# Shaping a nanobody interface with a Flavobacteriales ATP-grasp protein

The starting design was a 126-residue nanobody that sat against an ATP-grasp domain-containing protein from Flavobacteriales, using all three CDR loops and one framework face. All structures here were modelled, so every effect on binding is a prediction rather than a measurement.

Target sequence: MKNIIALSPMYTEDSNNLKKASLNSPYELSRFNAKWNVPEEFRADLIAVYGEDIYAEIVAEQCNLILTKPDNNWLSKISEEFTKRKISYGQLKDFLHEENIFIKCSDFKNFKAGVFNKVTNIKGFDTLDLENTVFTSEVVEWELEVRCFVLNNEIKTYSSYWRNNAFDTNPLSETEEKDLFEFFNNFMKNYSETLPKAIVLDFGIIKEKGWALIEANPAWCSGLYDCDAEKALEVVVQSCIKN

Starting binder: QVQLVESGGGLVQPGGSLRLSCAASGFGVSLDNFYMMGWFRQAPGQGLEAVAAISRDGGSTYYADSVKGRFTISRDNSKNTLYLQMNSLRAEDTAVYYCAAAGEDEDNPDESISYWGQGTLVTVSS

Co-folded model of the target and the binder:
Amino acid sequence: MKNIIALSPMYTEDSNNLKKASLNSPYELSRFNAKWNVPEEFRADLIAVYGEDIYAEIVAEQCNLILTKPDNNWLSKISEEFTKRKISYGQLKDFLHEENIFIKCSDFKNFKAGVFNKVTNIKGFDTLDLENTVFTSEVVEWELEVRCFVLNNEIKTYSSYWRNNAFDTNPLSETEEKDLFEFFNNFMKNYSETLPKAIVLDFGIIKEKGWALIEANPAWCSGLYDCDAEKALEVVVQSCIKN
Amino acid sequence: QVQLVESGGGLVQPGGSLRLSCAASGFGVSLDNFYMMGWFRQAPGQGLEAVAAISRDGGSTYYADSVKGRFTISRDNSKNTLYLQMNSLRAEDTAVYYCAAAGEDEDNPDESISYWGQGTLVTVSS
């Protein structure tokens, strides 16, 4: 039995690294000649997808895949003990009076997440549906950010991606790695049942507050940074459920 | 930066036709910036369904089996507008229709970014 993983026709470095990693795996990764239609003869054997949400939904529709992901409001349910910042969830109209605040869409991306001095400074604000749901957060300073590909409550591979106000994939120190895994294990002890078995979790260090959870993302659409592509591939595969 | 706004929905009898439009706007926006655009729909109490998609050059299309032969996706780059021509409409086509587009992230060109409209309601009822 040959299991197939669809890759988005968008040739990203991450998707190319996963395809290279698959050469020694039981999986066949295919872009289907840069087409979105999956030929009927392959649909039964297609078990996962990697790519942007629009592509993944087209493949999932054709192949009866369940794309596992956190609940839309998952982040707002996490204790401040782990987030080290106040996170709110609600409709955009509920936050119009806020200043100097981080805002991101909780579902469909209608604007780019970021820090805004005023909510009305969101680009294209006058065309936004004020009833769309968002997360908001107090503004914090991240000294370090690390992406973890997680399967069955274990970090399979991880990579830093942010350090000292810049993109950075340099390795963690031994102390940083130990503290990350300790924080991760404590977090999962409390929240593992709220997440799919295959997930991407981002953790970081907030200046003067320590380690904190940043967010969860579906593995099937998550960038790799400097993660081990062979290990990340298995997490991606397990993030999709053949129905 | 990019906004997608759907229009053209409404009430229509079974067997009728509608044309949906999705206007893209924003500073410097062009449909050529999106390698993929498409239409998705969500009926009450249902999950999101991919309906149709079209590539940047129009050479690749996708249609859900439920709409093949009845719906046609097209784009007009001079108007920055994506269209969905819906013919032979059925009651089961009743849904909110969303326009979506995928392009490269302006700040991280190795990453994709997706934009979604707020939706337009199509009701097919006798």
């Amino acid at each position: 039995m040959k299991n197939i993983i669809a890759l988005s026709p968008m040739y990203t470095e991450d998707s190319n690294n996963l395809k290279k990693a698959s050469l020694n795996s039981p999986y066949e990764l295919s872009r289907f000649n840069a087409k979105w239609n999956v030929p009927e003869e392959f649909r039964a054997d297609l078990i996962a997808v990697y790519g942007e949400d629009i592509y993944a939904e087209i493949v999932a529709e054709q192949c009866n895949l369940i794309l596992t992901k956190p609940d839309n409001n998952w982040l707002s349910k996490i204790s401040e003990e782990f987030t080290k910042r106040k996170i709110s969830y609600g409709q955009l109209k509920d936050f119009l009076h806020e200043e100097n605040i981080f805002i991101k869409c909780s579902d469909f991306k209608n604007f780019k997440a970021g820090v805004f001095n005023k909510v009305t400074n969101i680009k294209g604000f006058d065309t936004l549906d004020l009833e769309n749901t968002v997360f908001t957060s107090e503004v914090v300073e991240w000294e370090l950010e690390v992406r973890c590909f997680v399967l069955n409550n274990e970090i399979k591979t991880y990579s830093s991606y942010w350090r000292n106000n810049a993109f950075d994939t340099n390795p963690l120190s031994e102390t940083e790695e130990k503290d990350l895994f300790e924080f991760f294990n404590n977090f999962m002890k409390n929240y593992s049942e709220t997440l799919p078995k295959a997930i991407v979790l981002d953790f970081g260090i907030i200046k003067e507050k320590g380690w904190a959870l940043i967010e969860a993302n579906p593995a099937w659409c998550s960038g790799l940074y400097d993660c081990d592509a062979e290990k990340a591939l298995e997490v991606v595969v397990q993030s999709c459920i053949k129905n | 930066q990019v906004q997608l706004v759907e229009s053209g929905g409404g009430l229509v009898q079974p067997g009728g036709s509608l044309r949906l439009s999705c206007a893209a706007s924003g500073f410097g926006v062009s449909l050529d910036n999106f390698y993929m655009m498409g239409w998705f729909r969500q009926a009450p109490g249902q999950g999101l369904e991919a309906v149709a998609a079209i590539s940047r050059d129009g050479g690749s299309t996708y249609y859900a089996d439920s709409v093949k032969g009845r719906f046609t996706i097209s784009r007009d780059n001079s108007k920055n507008t994506l269209y969905l021509q819906m013919n032979s409409l059925r009651a089961e086509d009743t849904a909110v229709y969303y326009c979506a587009a995928a392009g490269e992230d302006e700040d991280n060109p190795d990453e994709s970014i997706s934009y979604w409209g707020q939706g337009t309601l199509v009701t097919v009822s006798s």

Numbering runs sequentially along each chain, without an antibody scheme. The binder's Met36, Phe40, Ala100 and Trp116 gathered around target Ile54, while CDR2 lay against target Trp36 and Ile58. Framework residues covered target Phe108, and CDR3 aspartates formed salt bridges with target Lys112.

## The loops around target Glu52, Ile54 and Trp36

Step 1 put glutamate in place of the binder's Ala102, a CDR3 residue resting against target Glu52. Following this change, the complex showed impaired predicted binding, and alanine stayed. The glutamate hydrogen-bonded to the backbone of target Asp53 and Ile54, but binder Ser114 lost its bond to that aspartate. This loss and repulsion from target Glu52 may have outweighed the gains.

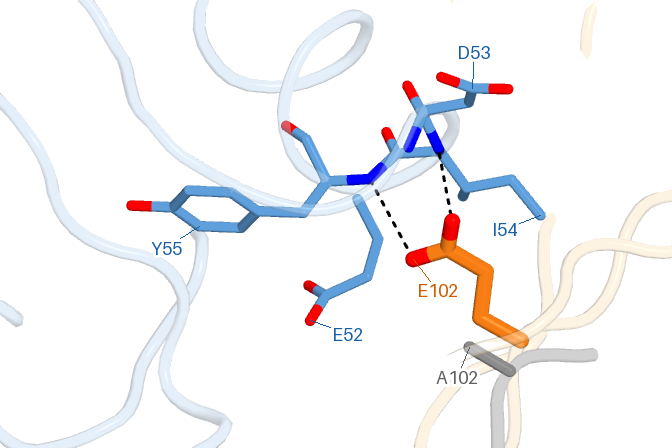
Glutamate in place of Ala102 near target Glu52, Asp53 and Ile54, with the old side chain gray, the new one orange and target residues blue. Dashes in these pictures mark polar contacts in a single prediction; the text goes by what most predictions agree on, which may be fewer bonds.

Step 2 combined lysine in place of Met36 in CDR1 with tyrosine in place of the binder's Ile54 in CDR2. The methionine had touched target Trp36, Ile54 and Tyr55, while the isoleucine only grazed target Trp36. With both changes, the modelled hold loosened greatly, and neither was kept. No reliable pose emerged. Burying a charge among nonpolar groups is a plausible cause, though the tyrosine may have contributed.

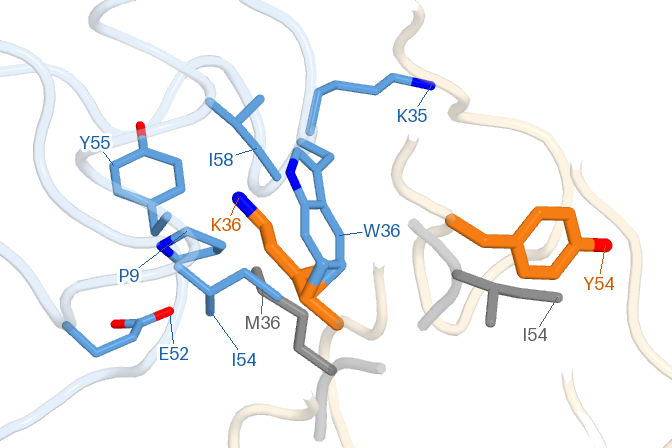
Lysine and tyrosine in place of binder Met36 and Ile54, near target Trp36, Ile54 and Tyr55.

Step 3 tried tyrosine in place of Ser112 in CDR3, which lay against target Met10. Predicted binding resembled that of the working design, so serine remained. The ring reached target Met10 and Thr12, but the added contact apparently brought little benefit.

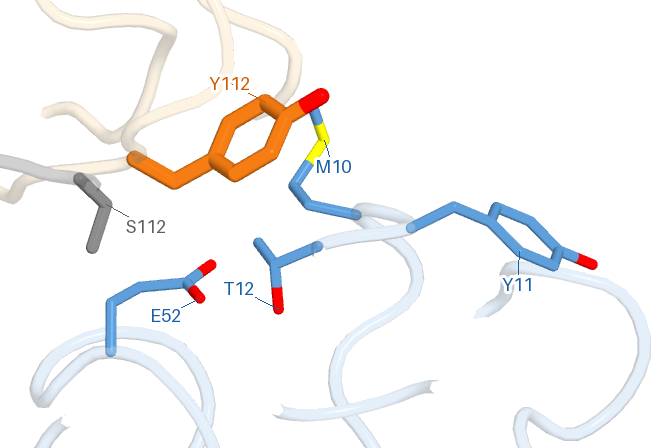
Tyrosine in place of Ser112, near target Met10 and Thr12.

Step 4 introduced histidine in place of Tyr35 in CDR1 and phenylalanine in place of Ser55 in CDR2. The tyrosine had touched target Met10 and hydrogen-bonded to target Glu52, and the serine had met target Trp36. The complex showed improved predicted binding, and this became the working design. His35 contacted target Met10 and Trp36, while Phe55 spanned target Trp36 and Ile58. Fuller coverage of this hydrophobic patch probably helped, though the step did not separate the two contributions.

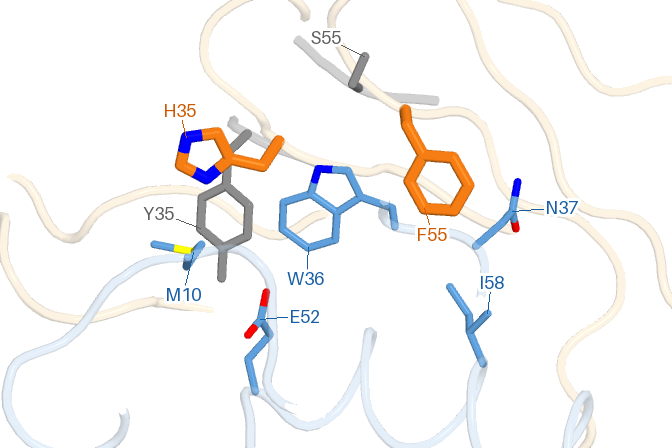
Histidine and phenylalanine in place of Tyr35 and Ser55, near target Met10, Trp36 and Ile58.

Step 5 put phenylalanine in place of Ile113 and leucine in place of Tyr115, both in CDR3. The isoleucine had made no stable target contact, and the tyrosine had brushed target Ile54 and Lys109. The computed hold loosened sharply, and the pair was dropped. Phe113 reached target Ile54, Leu115 found no lasting partner, and the binder shifted, losing contacts elsewhere. The new ring may have crowded an already occupied site.

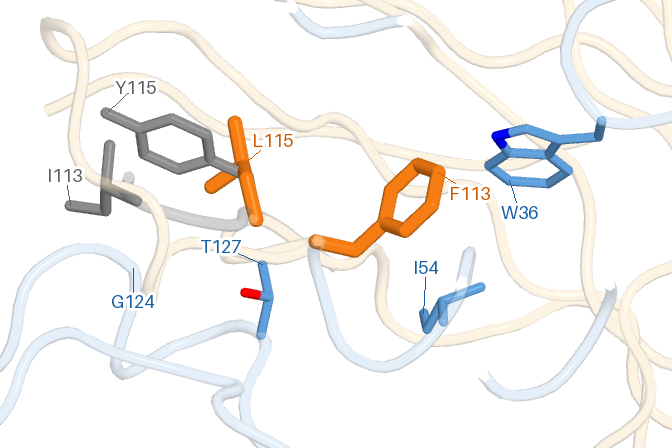
Phenylalanine and leucine in place of Ile113 and Tyr115, near target Ile54, with the old binder overlaid on the new pose.

Step 6 tested tryptophan in place of Ala53 in CDR2, which by then only skimmed target Ile58. Predicted binding trailed far behind that of the working design, and alanine was retained. The variant had no dependable placement, possibly because the indole was too large for the space.

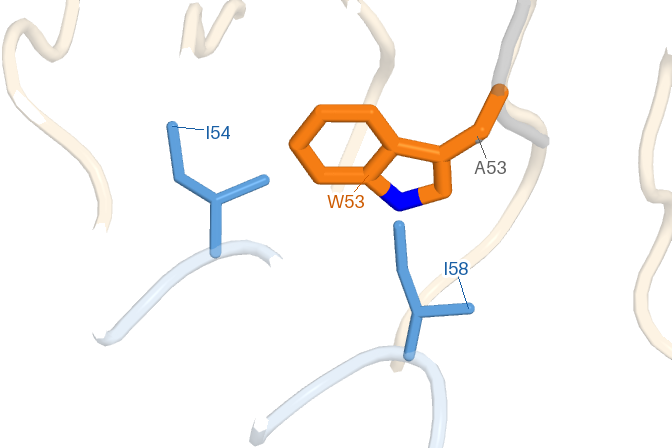
Tryptophan in place of Ala53, overlaid on the earlier pose beside target Ile54 and Ile58.

## Along the target helix from Asp53 to Gln62

Step 7 again put glutamate in place of the binder's Ala102, still resting against target Glu52. This time the complex showed improved predicted binding, and the change was carried forward. Glu102 hydrogen-bonded to the backbone of target Ile54 and Tyr55, and binder Asp57 gained a bond to the backbone of target Asn37.

A carboxylate suits the exposed backbone amides at the start of a helix. Yet the like charge remained nearby, and binder Ser114 again lost its bond. Only the binder's His35 and Phe55 distinguished this variant from that of step 1, so they may have allowed the glutamate to settle more favorably.

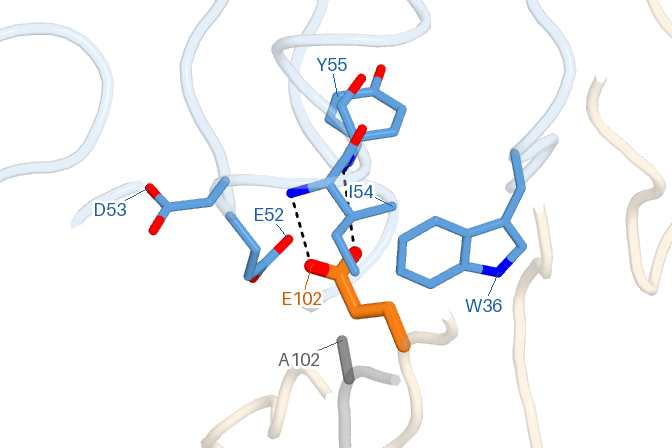
Glutamate in place of Ala102, near target Glu52, Ile54 and Tyr55.

Step 8 paired tryptophan in place of Tyr62 in CDR2 with tyrosine in place of Glu102 in CDR3. Tyr62 had lain against target Glu61 and Gln62, bonding to the former's backbone, while Glu102 had engaged the start of the helix. The modelled hold loosened, and both changes were discarded. Trp62 spread onto target Asn37 and Ile58, and Tyr102 touched target Met10 and Glu52. The extra packing seemingly could not replace the hydrogen bonds lost at both positions.

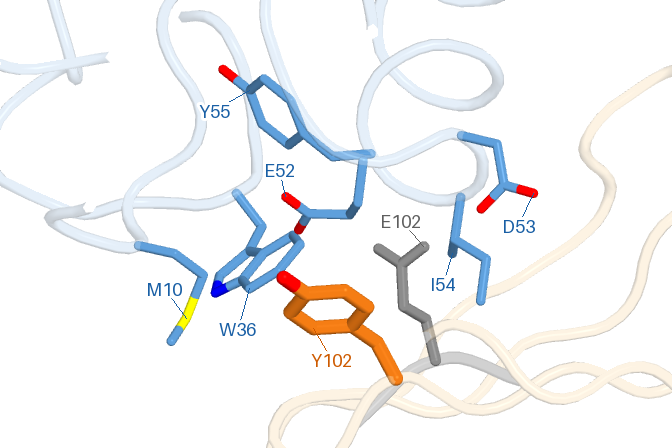
Tyrosine in place of Glu102, near target Met10, Glu52 and Ile54.

Step 9 put leucine in place of both Asp57 and Tyr62 in CDR2. The aspartate had touched target Lys35 and bonded to the backbone of target Trp36 and Asn37; the tyrosine still met target Glu61 and Gln62. Predicted binding fell far short of the working design's, and neither leucine stayed. No trustworthy pose resulted, perhaps because leucine side chains cannot supply either residue's hydrogen bonds.

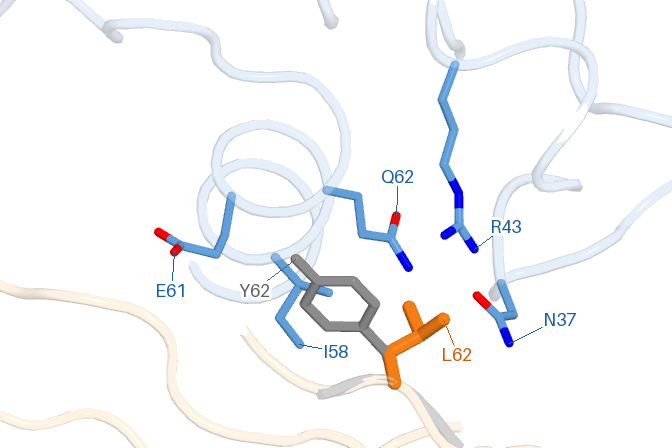
Leucine in place of Tyr62, overlaid on the earlier pose near target Ile58, Glu61 and Gln62.

Step 10 tried valine in place of Met36 in CDR1, then in contact with target Trp36, Ile54, Tyr55 and Ile58. Following this change, computed binding improved, and valine joined the working design. It made only glancing contacts, which do not explain the gain. Binder Glu102 and Gln1 added bonds to the backbone of target Asp53 and Asn110, respectively, so the shorter side chain may have let other residues seat better.

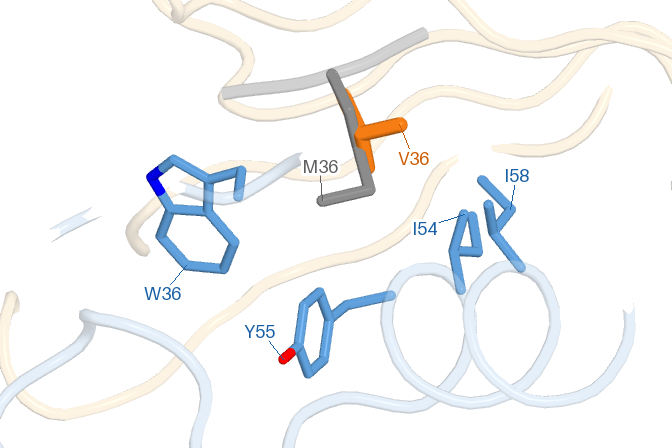
Valine in place of Met36, near target Trp36, Ile54, Tyr55 and Ile58.

Step 11 put lysine in place of the binder's Glu102, which sat beside target Glu52 and bonded to the backbone of target Asp53, Ile54 and Tyr55. With lysine, the predicted hold loosened, so glutamate remained. Lys102 touched target Trp36 and Glu52 without forming a salt bridge or the backbone bonds. Capping the helix appeared to matter more than removing the charge repulsion.

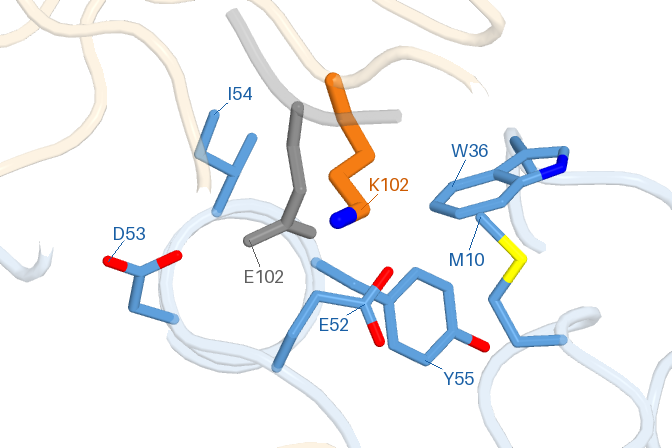
Lysine in place of Glu102, near target Trp36 and Glu52 through Tyr55.

## CDR2 against target Trp36 and Asn37

Step 12 introduced glutamine in place of Phe55 and tyrosine in place of Thr61, both in CDR2. The phenylalanine had covered target Trp36, Asn37 and Ile58, and the threonine's backbone had bonded to that asparagine. Predicted binding lagged far behind that of the working design, and the pair was rejected. Tyr61 preserved the backbone bond. Gln55 touched target Trp36 and bonded to the backbone of target Ala34, but no longer reached target Ile58. Reduced hydrophobic coverage was a likely cost, although neither change was isolated.

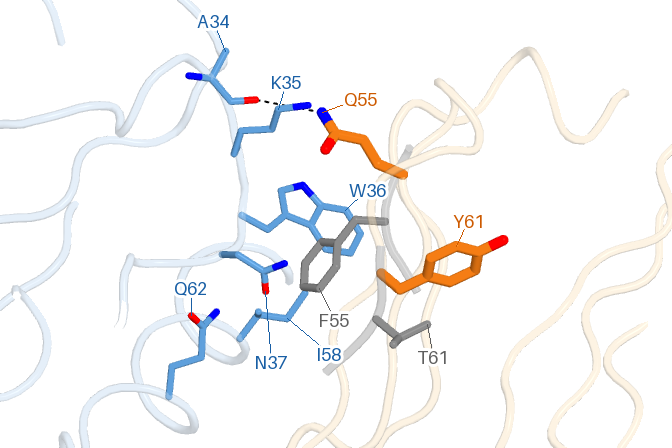
Glutamine and tyrosine in place of Phe55 and Thr61, near target Ala34, Trp36, Asn37 and Ile58.

Step 13 tested leucine in place of the binder's Phe55, the ring over target Trp36, Asn37 and Ile58. The complex showed severely impaired predicted binding, and phenylalanine stayed. There was no reliable pose to inspect, but hydrophobicity alone seemed insufficient here.

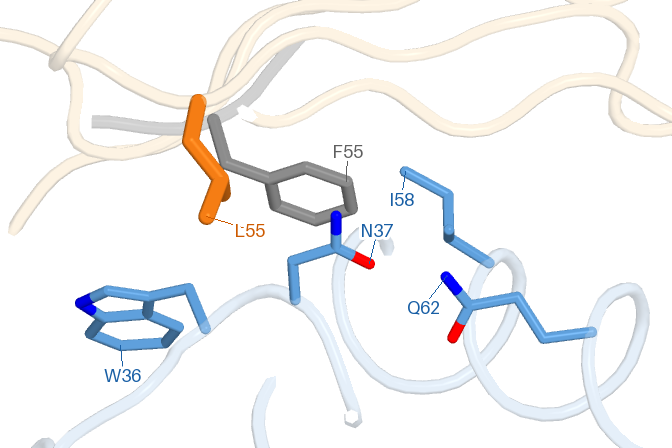
Leucine in place of Phe55, overlaid on the earlier pose near target Trp36, Asn37 and Ile58.

Step 14 put the original serine in place of the binder's Phe55, over the same patch. The modelled hold loosened greatly, and the working design stood. Serine only grazed target Trp36, and binder His35 lost contact with it too. This suggested that the phenyl ring both covered the patch and helped position its neighbours.

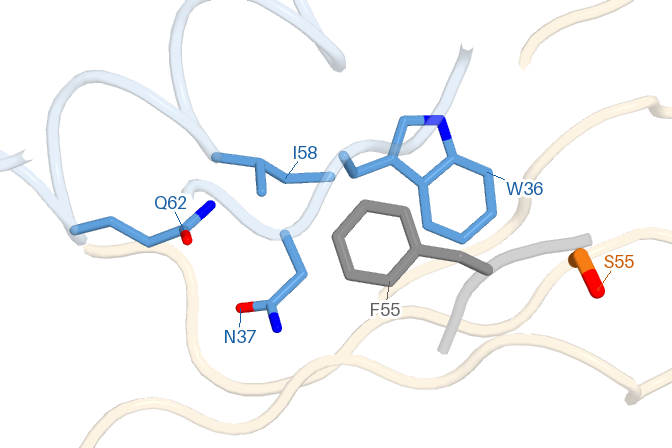
Serine in place of Phe55, near target Trp36, Asn37 and Ile58.

## The whole interface

The best design came from step 10, with predicted binding far better than at the start. It carried histidine in place of Tyr35, valine in place of Met36, phenylalanine in place of Ser55 and glutamate in place of Ala102.

Final binder: QVQLVESGGGLVQPGGSLRLSCAASGFGVSLDNFHVMGWFRQAPGQGLEAVAAIFRDGGSTYYADSVKGRFTISRDNSKNTLYLQMNSLRAEDTAVYYCAAEGEDEDNPDESISYWGQGTLVTVSS

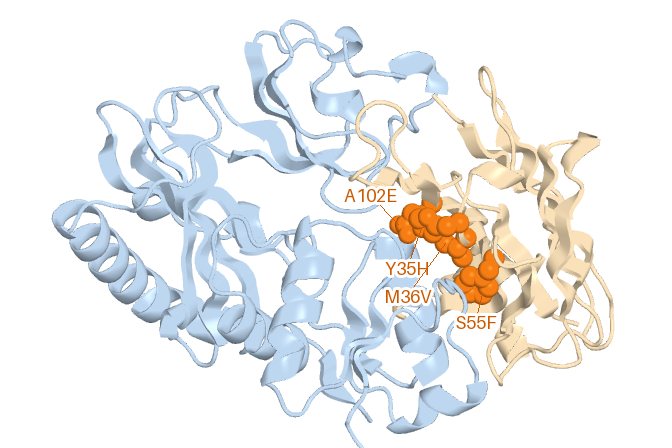
The final complex, with the target pale blue, the binder pale orange and side chains that differ from the start as orange spheres.

The predictions favored an aromatic ring at binder position 55, covering target Trp36 and Ile58. With His35 and Phe55 in the binder, they also favored glutamate at 102 to cap the target helix and a compact nonpolar residue at 36. Binder Asp57 and Tyr62 supplied hydrogen bonds to the target backbone that appeared worth preserving. Framework Phe40, Tyr98 and Trp116 covered target Ile54 and Phe108, and acidic CDR3 residues paired with target lysines, though none of these was varied.

In the binder, the predictions argued against a bulky residue at 53, leucine or serine at 55, and lysine at 102. Less directly, the paired changes cautioned against a charge at 36, added bulk at 113, and trading hydrogen bonds to the target backbone for extra packing.